# Redesigning an antibody against a bacterial glutaredoxin family protein

The target is a bacterial glutaredoxin family protein: MQLQFILKLLHSGLMPDPRHVLLYTRKGCHLCEIVKESLVKLERRGLFRWQEVDVDADDQLRRQFTDEVPVVFIDGRKAFKYRMDEREFLRKLAI

The starting antibody Fv, with VH and VL each numbered sequentially: VH: DVQLKQSGPGLVQPSQSLSITCTVSGFSLTSSMIHWVRQSPGKGLEWLGVIEGQGQTHYNAAFISRLTISKDNSKSQVFFKMNSLQANDTGIYYCGRMGLNTPKDYWGQGTSVTVSS VL: DIQMTQTTSSLSASLGDRVTISCRASQDIYDALNWYQQKPDGTVKLLIYYTSKLGSGVPSRFSGSGSGTDYSLTISNLEQEDIATYFCQQDRDVPPTFGGGTKLEIK

This is the structural model for those sequences.
Amino acid sequence: MQLQFILKLLHSGLMPDPRHVLLYTRKGCHLCEIVKESLVKLERRGLFRWQEVDVDADDQLRRQFTDEVPVVFIDGRKAFKYRMDEREFLRKLAI
Amino acid sequence: DVQLKQSGPGLVQPSQSLSITCTVSGFSLTSSMIHWVRQSPGKGLEWLGVIEGQGQTHYNAAFISRLTISKDNSKSQVFFKMNSLQANDTGIYYCGRMGLNTPKDYWGQGTSVTVSS
Amino acid sequence: DIQMTQTTSSLSASLGDRVTISCRASQDIYDALNWYQQKPDGTVKLLIYYTSKLGSGVPSRFSGSGSGTDYSLTISNLEQEDIATYFCQQDRDVPPTFGGGTKLEIK
């Protein structure tokens, strides 16, 4: 699907919002920075939006994730843990 | 045409709860996120939380202990409930289909909330 | 949380002027920066998203630029309808956060 066509549909309000990606991270996490770099690069395609959540922001997140970061969620569903292959990420966005 | 209409009381007594219903039309709640934002004299614009199309919620940590966002997809309604209101919670509360990195936003008309002292 | 700073709280300009409003983030937000306009009646509208992309129906006299931690909104050829308060907002991190606003007035 061409980016120009997607942008026209978004401007009209007829399409659902772009896919929403949450990256759960911790400060000092090497693997988290690798996934972040991939998301920064891929976001340029305009097919998704992503946000970062610091798991140390509250006790509930710390208990939920423990030392198991990074984790990537797409539209509320866990998609990747620890590593994210870029081609598989794009394939999961197309679903 | 996309619309969001807000209802709920405008005057709330201290320590009581605020409930706002956001009724949407022109789109489906199953495919869109609904955000809640307030504007207050003391804190300016603050994001409060979001409910995603699949029903998942995310809250601003400052409000997570007293805020619940829920929805009924079949009635096209999103529900905002915040407990234990105090004077500094006075402000205007908005629901919206507000795009994060998208070209178009749709805002409810706002609910003016006054917490009497 | 990422702090968004608009050091200029109010700005006076004449019709036809070129105006630039600045915004700084406390850390790199990788272009996830939006601009909102709030009219005196309280109505809020998205102007610019993802640093430089025009929102739907926004006149081309509005433009955005920046990178890293430093971002700006430019209004060329100022018109009466541009009298408003302008807010920057980052949407890289949860929670997304807003600048304190810059009120634009006619001199």

Every structure and effect described here is a computed prediction that has not been verified by experiment.

## The light chain loops and their heavy chain neighbours

The first mutant is VL Y30F, and the predicted call is that it reduces binding. In the starting design, which is the working design for now, this CDR-L1 tyrosine rests against V40 on a target helix. Phenylalanine keeps the ring and drops the hydroxyl, and the antibody no longer has a reliable placement on the target. The hydroxyl may matter, though the contacts do not show why.

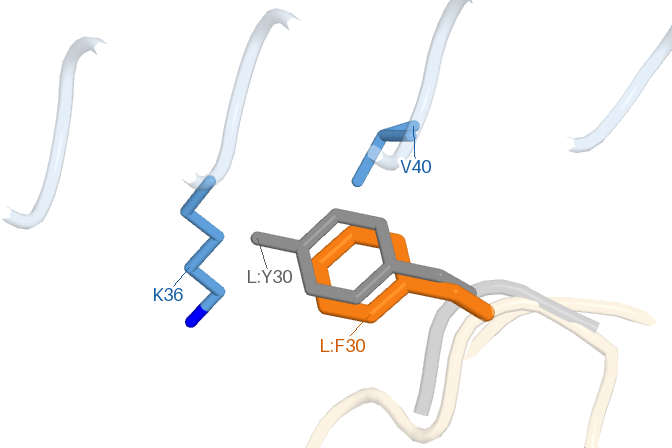
VL Y30F near target K36 and V40, with the old side chain in gray, the new one in orange and target residues in blue. Throughout, dashed lines are the polar contacts of just the one model drawn; only those that persist from model to model count as bonds in the text.

Predicted engagement of the target by VH S32R/VL D91E wanes sharply. VH S32 in CDR-H1 only grazes target D17, while VL D91 in CDR-L3 makes a backbone hydrogen bond to target Q51. Both replacements are longer, and the mutant finds no settled binding mode. Crowding is plausible at either site.

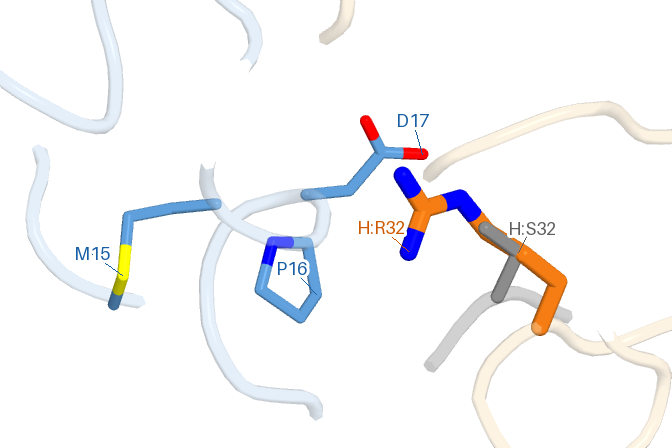
VH S32R beside target M15, P16 and D17.

With VL L54R/D91Y in place, modelled binding is much weaker than for the working design. VL L54 in CDR-L2 has no lasting contact to lose, whereas tyrosine at VL 91 puts a bulky ring beside target Q51. The complex becomes uncertain. Both mutants that alter VL D91 fare badly, which hints at a need for a short acidic residue, though neither isolates it.

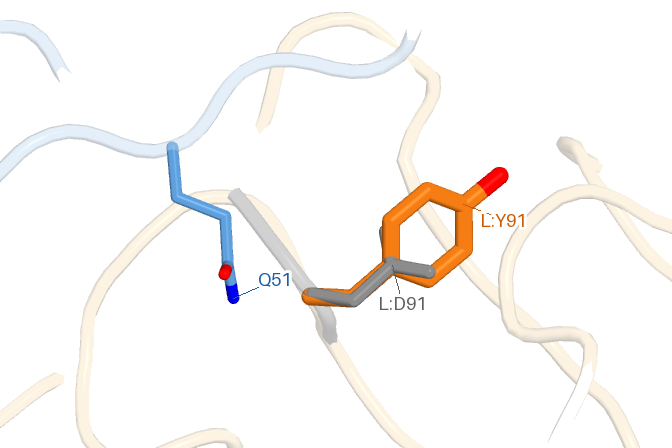
VL D91Y near target Q51, overlaid on the working design's pose.

The interaction made by VH L100V/VL Y30W is predicted to lose a great deal of strength. VH L100 in CDR-H3 lies against R49 and Q51 on a target strand. Valine shortens that reach, while tryptophan enlarges the ring next to target V40. No dependable pose emerges, and either replacement could be responsible.

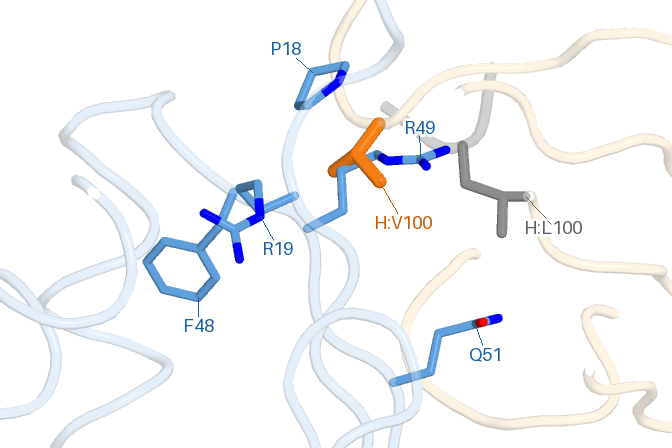
VH L100V overlaid on the working design's pose, among target P18, R19, F48, R49 and Q51.

Trying VL L54K alone, binding holds steady in the model. Neither leucine nor lysine keeps in touch with the target, and the replacement is not carried forward. Since a positive charge is tolerated here, D91Y looks the likelier source of trouble in VL L54R/D91Y.

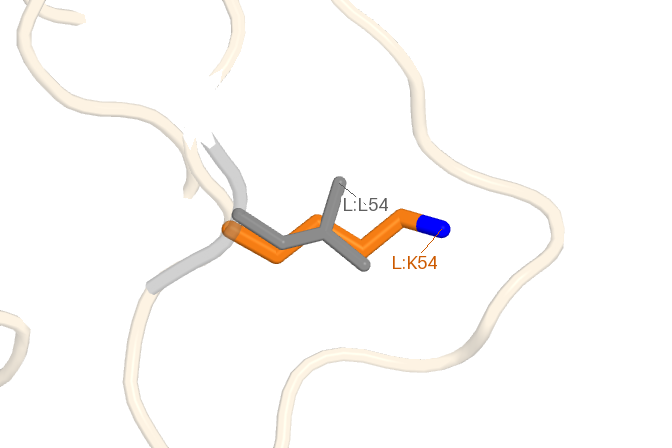
VL L54K, with no target residue close enough to draw.

For VH T102M/VL R92L, the predicted call is greatly reduced binding. VH T102 sits against target P18. VL R92 forms a salt bridge with target E43, packs against target W50 and hydrogen-bonds to its backbone, and pairs backbone to backbone with target E52. Leucine cannot supply arginine's charge or side-chain hydrogen bonds. That could explain why the mutant has no trustworthy pose, although the methionine may contribute.

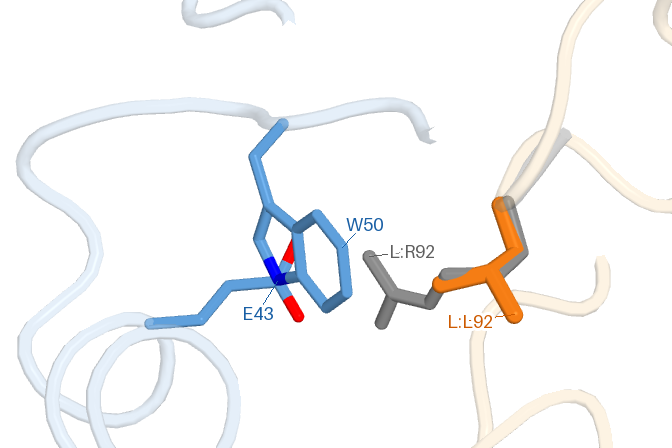
VL R92L near target E43 and W50, overlaid on the working design's pose.

## The heavy chain loops

Computed engagement by VH L100T falls steeply. The leucine's packing against target R49 and Q51 gives way to an unresolved complex. Threonine, like valine, is short and branches close to the backbone, so this position probably needs more reach and nonpolar surface than either offers.

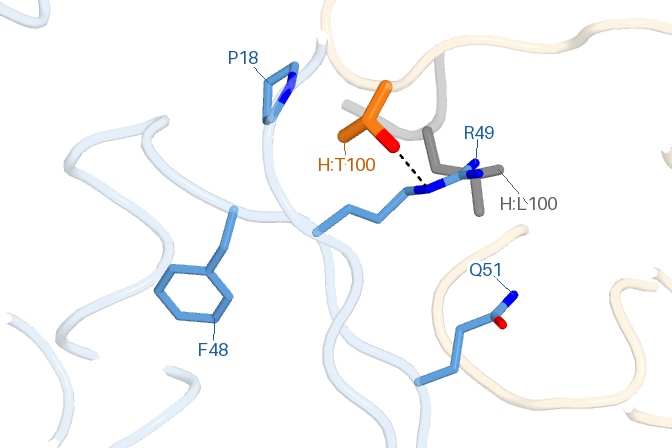
VH L100T among target P18, F48, R49 and Q51.

With VH M33E/H58F in place, expected binding is far weaker. VH M33 packs against target H20 and makes a backbone hydrogen bond to target D17, while VH H58 in CDR-H2 leans on target L22. The mutant cannot be placed with confidence. Glutamate near the acidic D17 may be repelled, but its effect cannot be separated from the phenylalanine's.

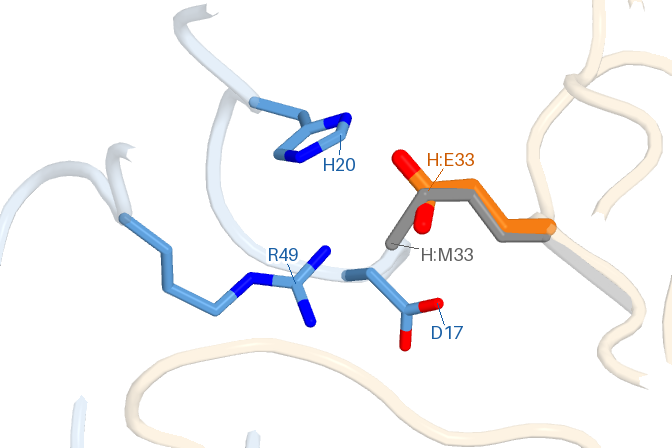
VH M33E overlaid on the working design's pose, near target D17, H20 and R49.

The modelled interaction of VH Y106P loses much of its strength. This tyrosine, at the end of CDR-H3, merely brushes target S12 and G13, yet proline leaves no convincing pose. Such light contact does not explain the loss. Proline restricts the backbone and removes its amide hydrogen, so it may distort the loop.

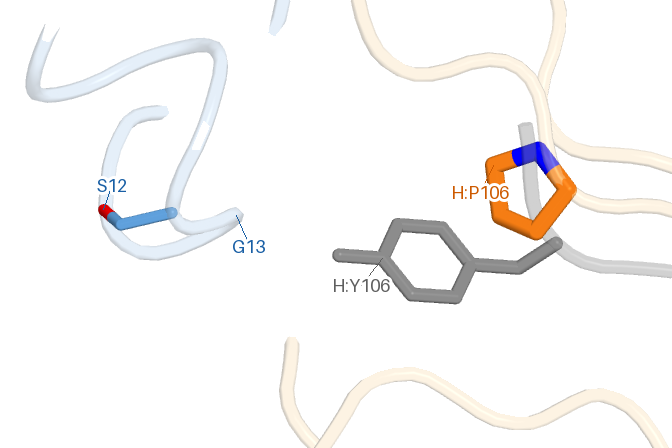
VH Y106P near target S12 and G13, overlaid on the working design's pose.

Trying VH L100F/N101G, binding rises substantially in the model, and this mutant becomes the working design. Before, VH L100 packs against target R49 and Q51, and VH N101 against R49. Afterwards, both positions only skim R49, so their contacts do not account for the gain. Glycine may let the loop relax around the larger ring, but the credit belongs to the pair.

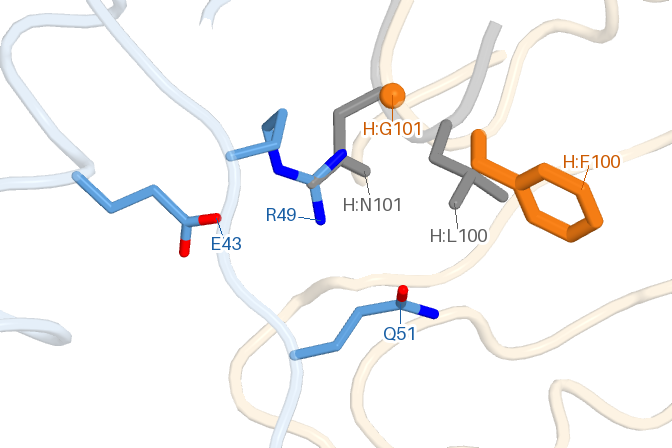
VH L100F/N101G with target E43, R49 and Q51.

## The rim of the interface

The predicted call on VL S56R is reduced binding. The CDR-L2 serine lightly touches target H11, whereas arginine holds no contact and the antibody shifts. VH K104 now meets target D17, while VH E52 and Q56 lose their hydrogen bonds to the backbone of target G76, and Q56 its packing there. A replacement at the edge can evidently rearrange distant contacts.

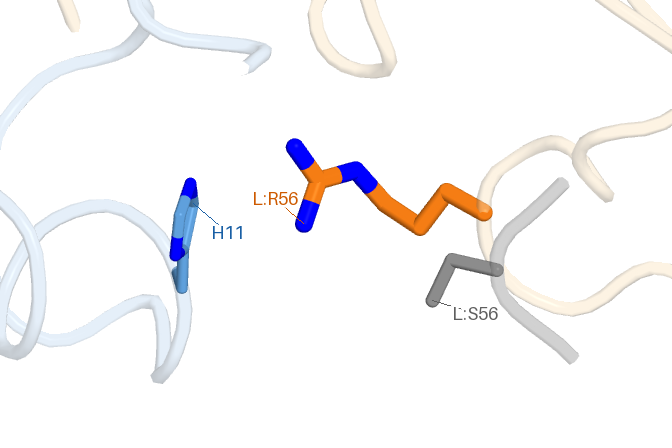
VL S56R beside target H11.

Predicted engagement by VH S32T persists essentially unchanged. Threonine's extra methyl group turns a glancing touch on target D17 into proper packing. The added contact brings no clear benefit, so the working design keeps serine.

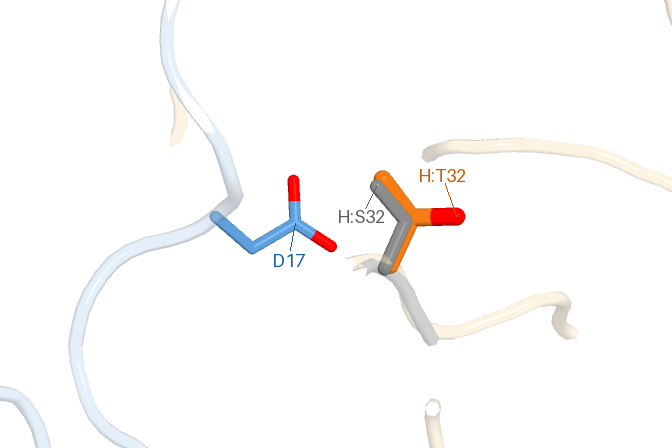
VH S32T beside target D17.

With VH Q56H/P103Q in place, computed binding is weaker than for the working design. VH Q56 packs against target G76 and hydrogen-bonds to its backbone, while histidine hardly reaches it. VH P103 rests on target L10, a nonpolar contact that glutamine does not keep. Either loss could contribute, as could the freer CDR-H3 backbone.

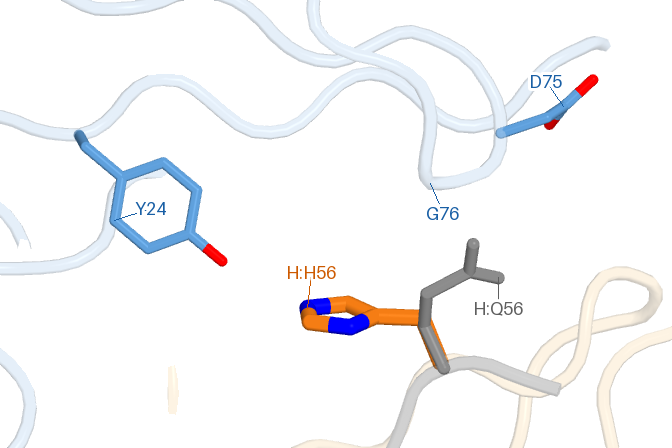
VH Q56H near target Y24, D75 and G76.

## CDR-L1 and CDR-L2

The interaction made by VL Y30S/S56H is expected to lose considerable strength. In the working design, VL Y30 lies across target K36 and V40, and VL S56 grazes target H11. The mutant has no well-defined pose. Serine is probably too small to cover the helix, though histidine at VL 56 may add to the damage.

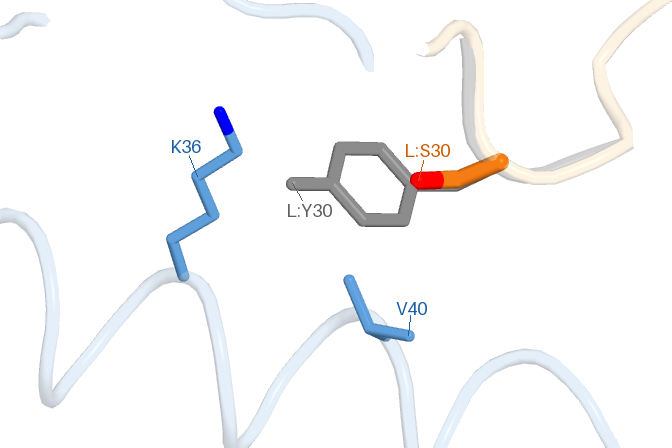
VL Y30S near target K36 and V40, overlaid on the working design's pose.

Trying VL Y30F/G55P, binding drops heavily in the model. Phenylalanine fails to maintain the tyrosine's contact with target K36 and V40, and VL 55 stays clear of the target as either glycine or proline. The antibody moves, and VH Q56 loses its hydrogen bond to target G76. The result agrees with Y30F alone, although proline could also strain CDR-L2.

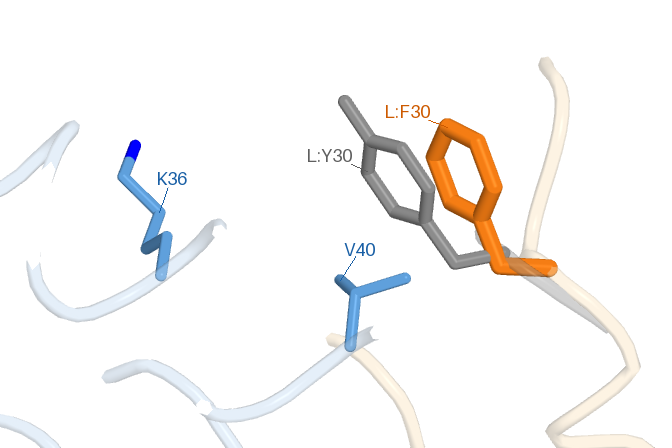
VL Y30F beside target K36 and V40.

For VL Y30Q, the predicted call is strongly reduced binding. The packing against target K36 and V40 is replaced by a complex with no reliable geometry. Glutamine offers polarity without a ring, and phenylalanine a ring without polarity. Together with the tryptophan and serine mutants, they suggest that this site wants tyrosine's particular shape and hydroxyl.

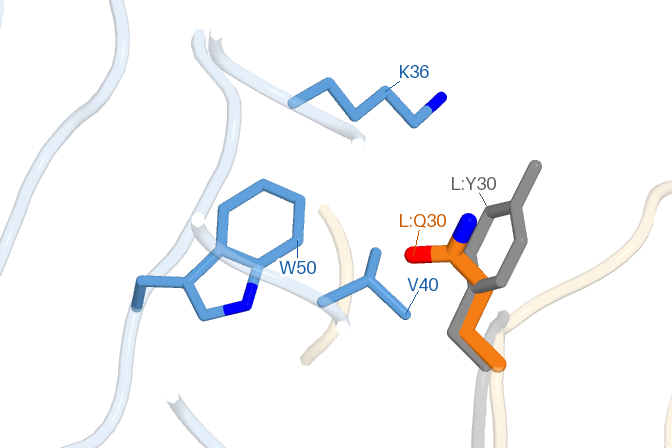
VL Y30Q overlaid on the working design's pose, near target K36, V40 and W50.

## CDR-H1 and CDR-L3

Predicted engagement by VH S32V/VL P96V intensifies, and the working design takes both replacements. Valine at VH 32 gives up serine's faint contact with target D17, and VL 96 just touches target Q51 before and after. VH E52 and Q56 also let go of target G76, so that attachment appears dispensable. The contacts leave the gain unexplained, though better internal packing or a more flexible CDR-L3 is possible.

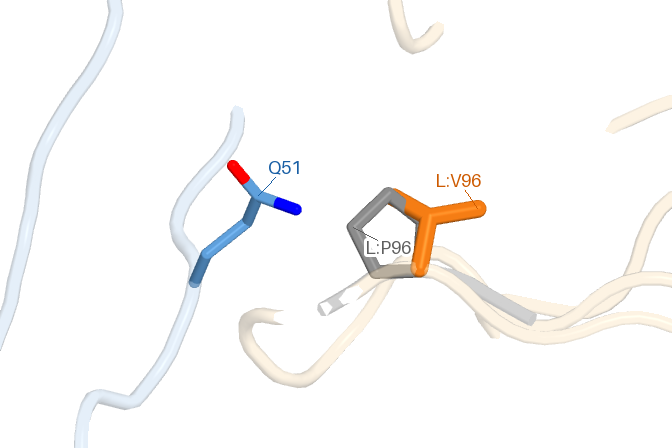
VL P96V beside target Q51.

With VL P95R in place, modelled binding is stronger than for the working design, and the replacement is kept. Proline makes no sustained contact, while arginine reaches target A57 and packs against it. VH M33 gains contact with target L22, and VH H58 with target V53. VL D93 gains a backbone hydrogen bond to target Q51 and no longer sits close to the like charge of target E52. The benefit probably comes from this wider resettling as well as arginine's reach, since no salt bridge appears for the new residue.

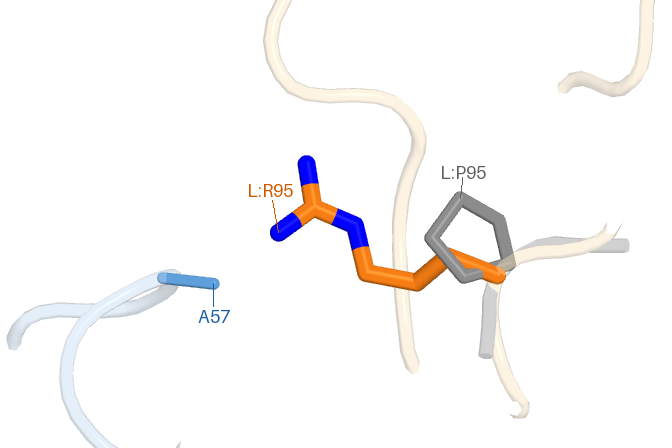
VL P95R beside target A57.

## What the target wants

The best design carries VH S32V/L100F/N101G and VL P95R/P96V. It has a confidently modelled interface and is predicted to bind far better than the starting antibody.

Its sequence is: VH: DVQLKQSGPGLVQPSQSLSITCTVSGFSLTSVMIHWVRQSPGKGLEWLGVIEGQGQTHYNAAFISRLTISKDNSKSQVFFKMNSLQANDTGIYYCGRMGFGTPKDYWGQGTSVTVSS VL: DIQMTQTTSSLSASLGDRVTISCRASQDIYDALNWYQQKPDGTVKLLIYYTSKLGSGVPSRFSGSGSGTDYSLTISNLEQEDIATYFCQQDRDVRVTFGGGTKLEIK

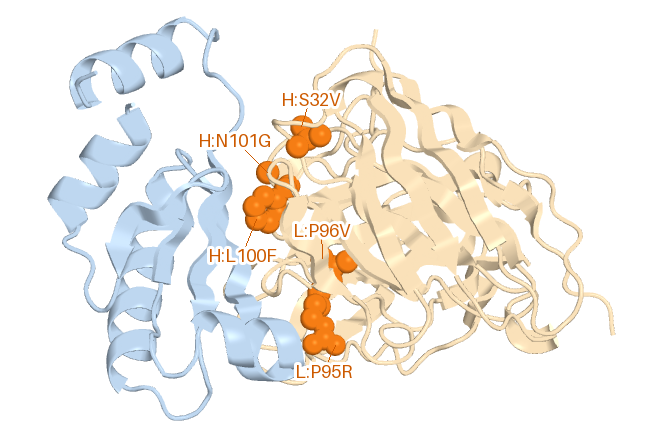
The whole final complex, with the target in pale blue, the antibody in pale orange and side chains that differ from the start as orange spheres.

The predictions favor a binder built around the target strand from R49 to V53. CDR-L3 follows it, with backbone hydrogen bonds from VL D91 and D93 to target Q51 and from VL R92 and V94 to target E52. Complementary charges suit this region: VL D91 pairs with target R49, and VL R92 with target E43. The nonpolar VL V94 covers target Q51 and V53, and the long VL R95 extends to target A57.

At VH 100 they favor a large hydrophobic side chain, ideally phenylalanine accompanied by glycine at VH 101. In the final complex that ring packs against target H20, R49, W50 and Q51, with VH M33 covering target H20 and L22 nearby. On the helix, they favor keeping VL Y30 against target V40, while VL Y50 rests on target E43 and R49.

The predictions argue against replacing VL Y30, putting a short branched residue at VH 100, proline at VH 106 or arginine at VL 56. Changes to VL D91, VL R92 and VH M33 also look risky, though these appear only in paired replacements. Small residues suit VH 32, VL 54 tolerates lysine, and the contacts with target G76 can be given up when the rest of the interface fits well.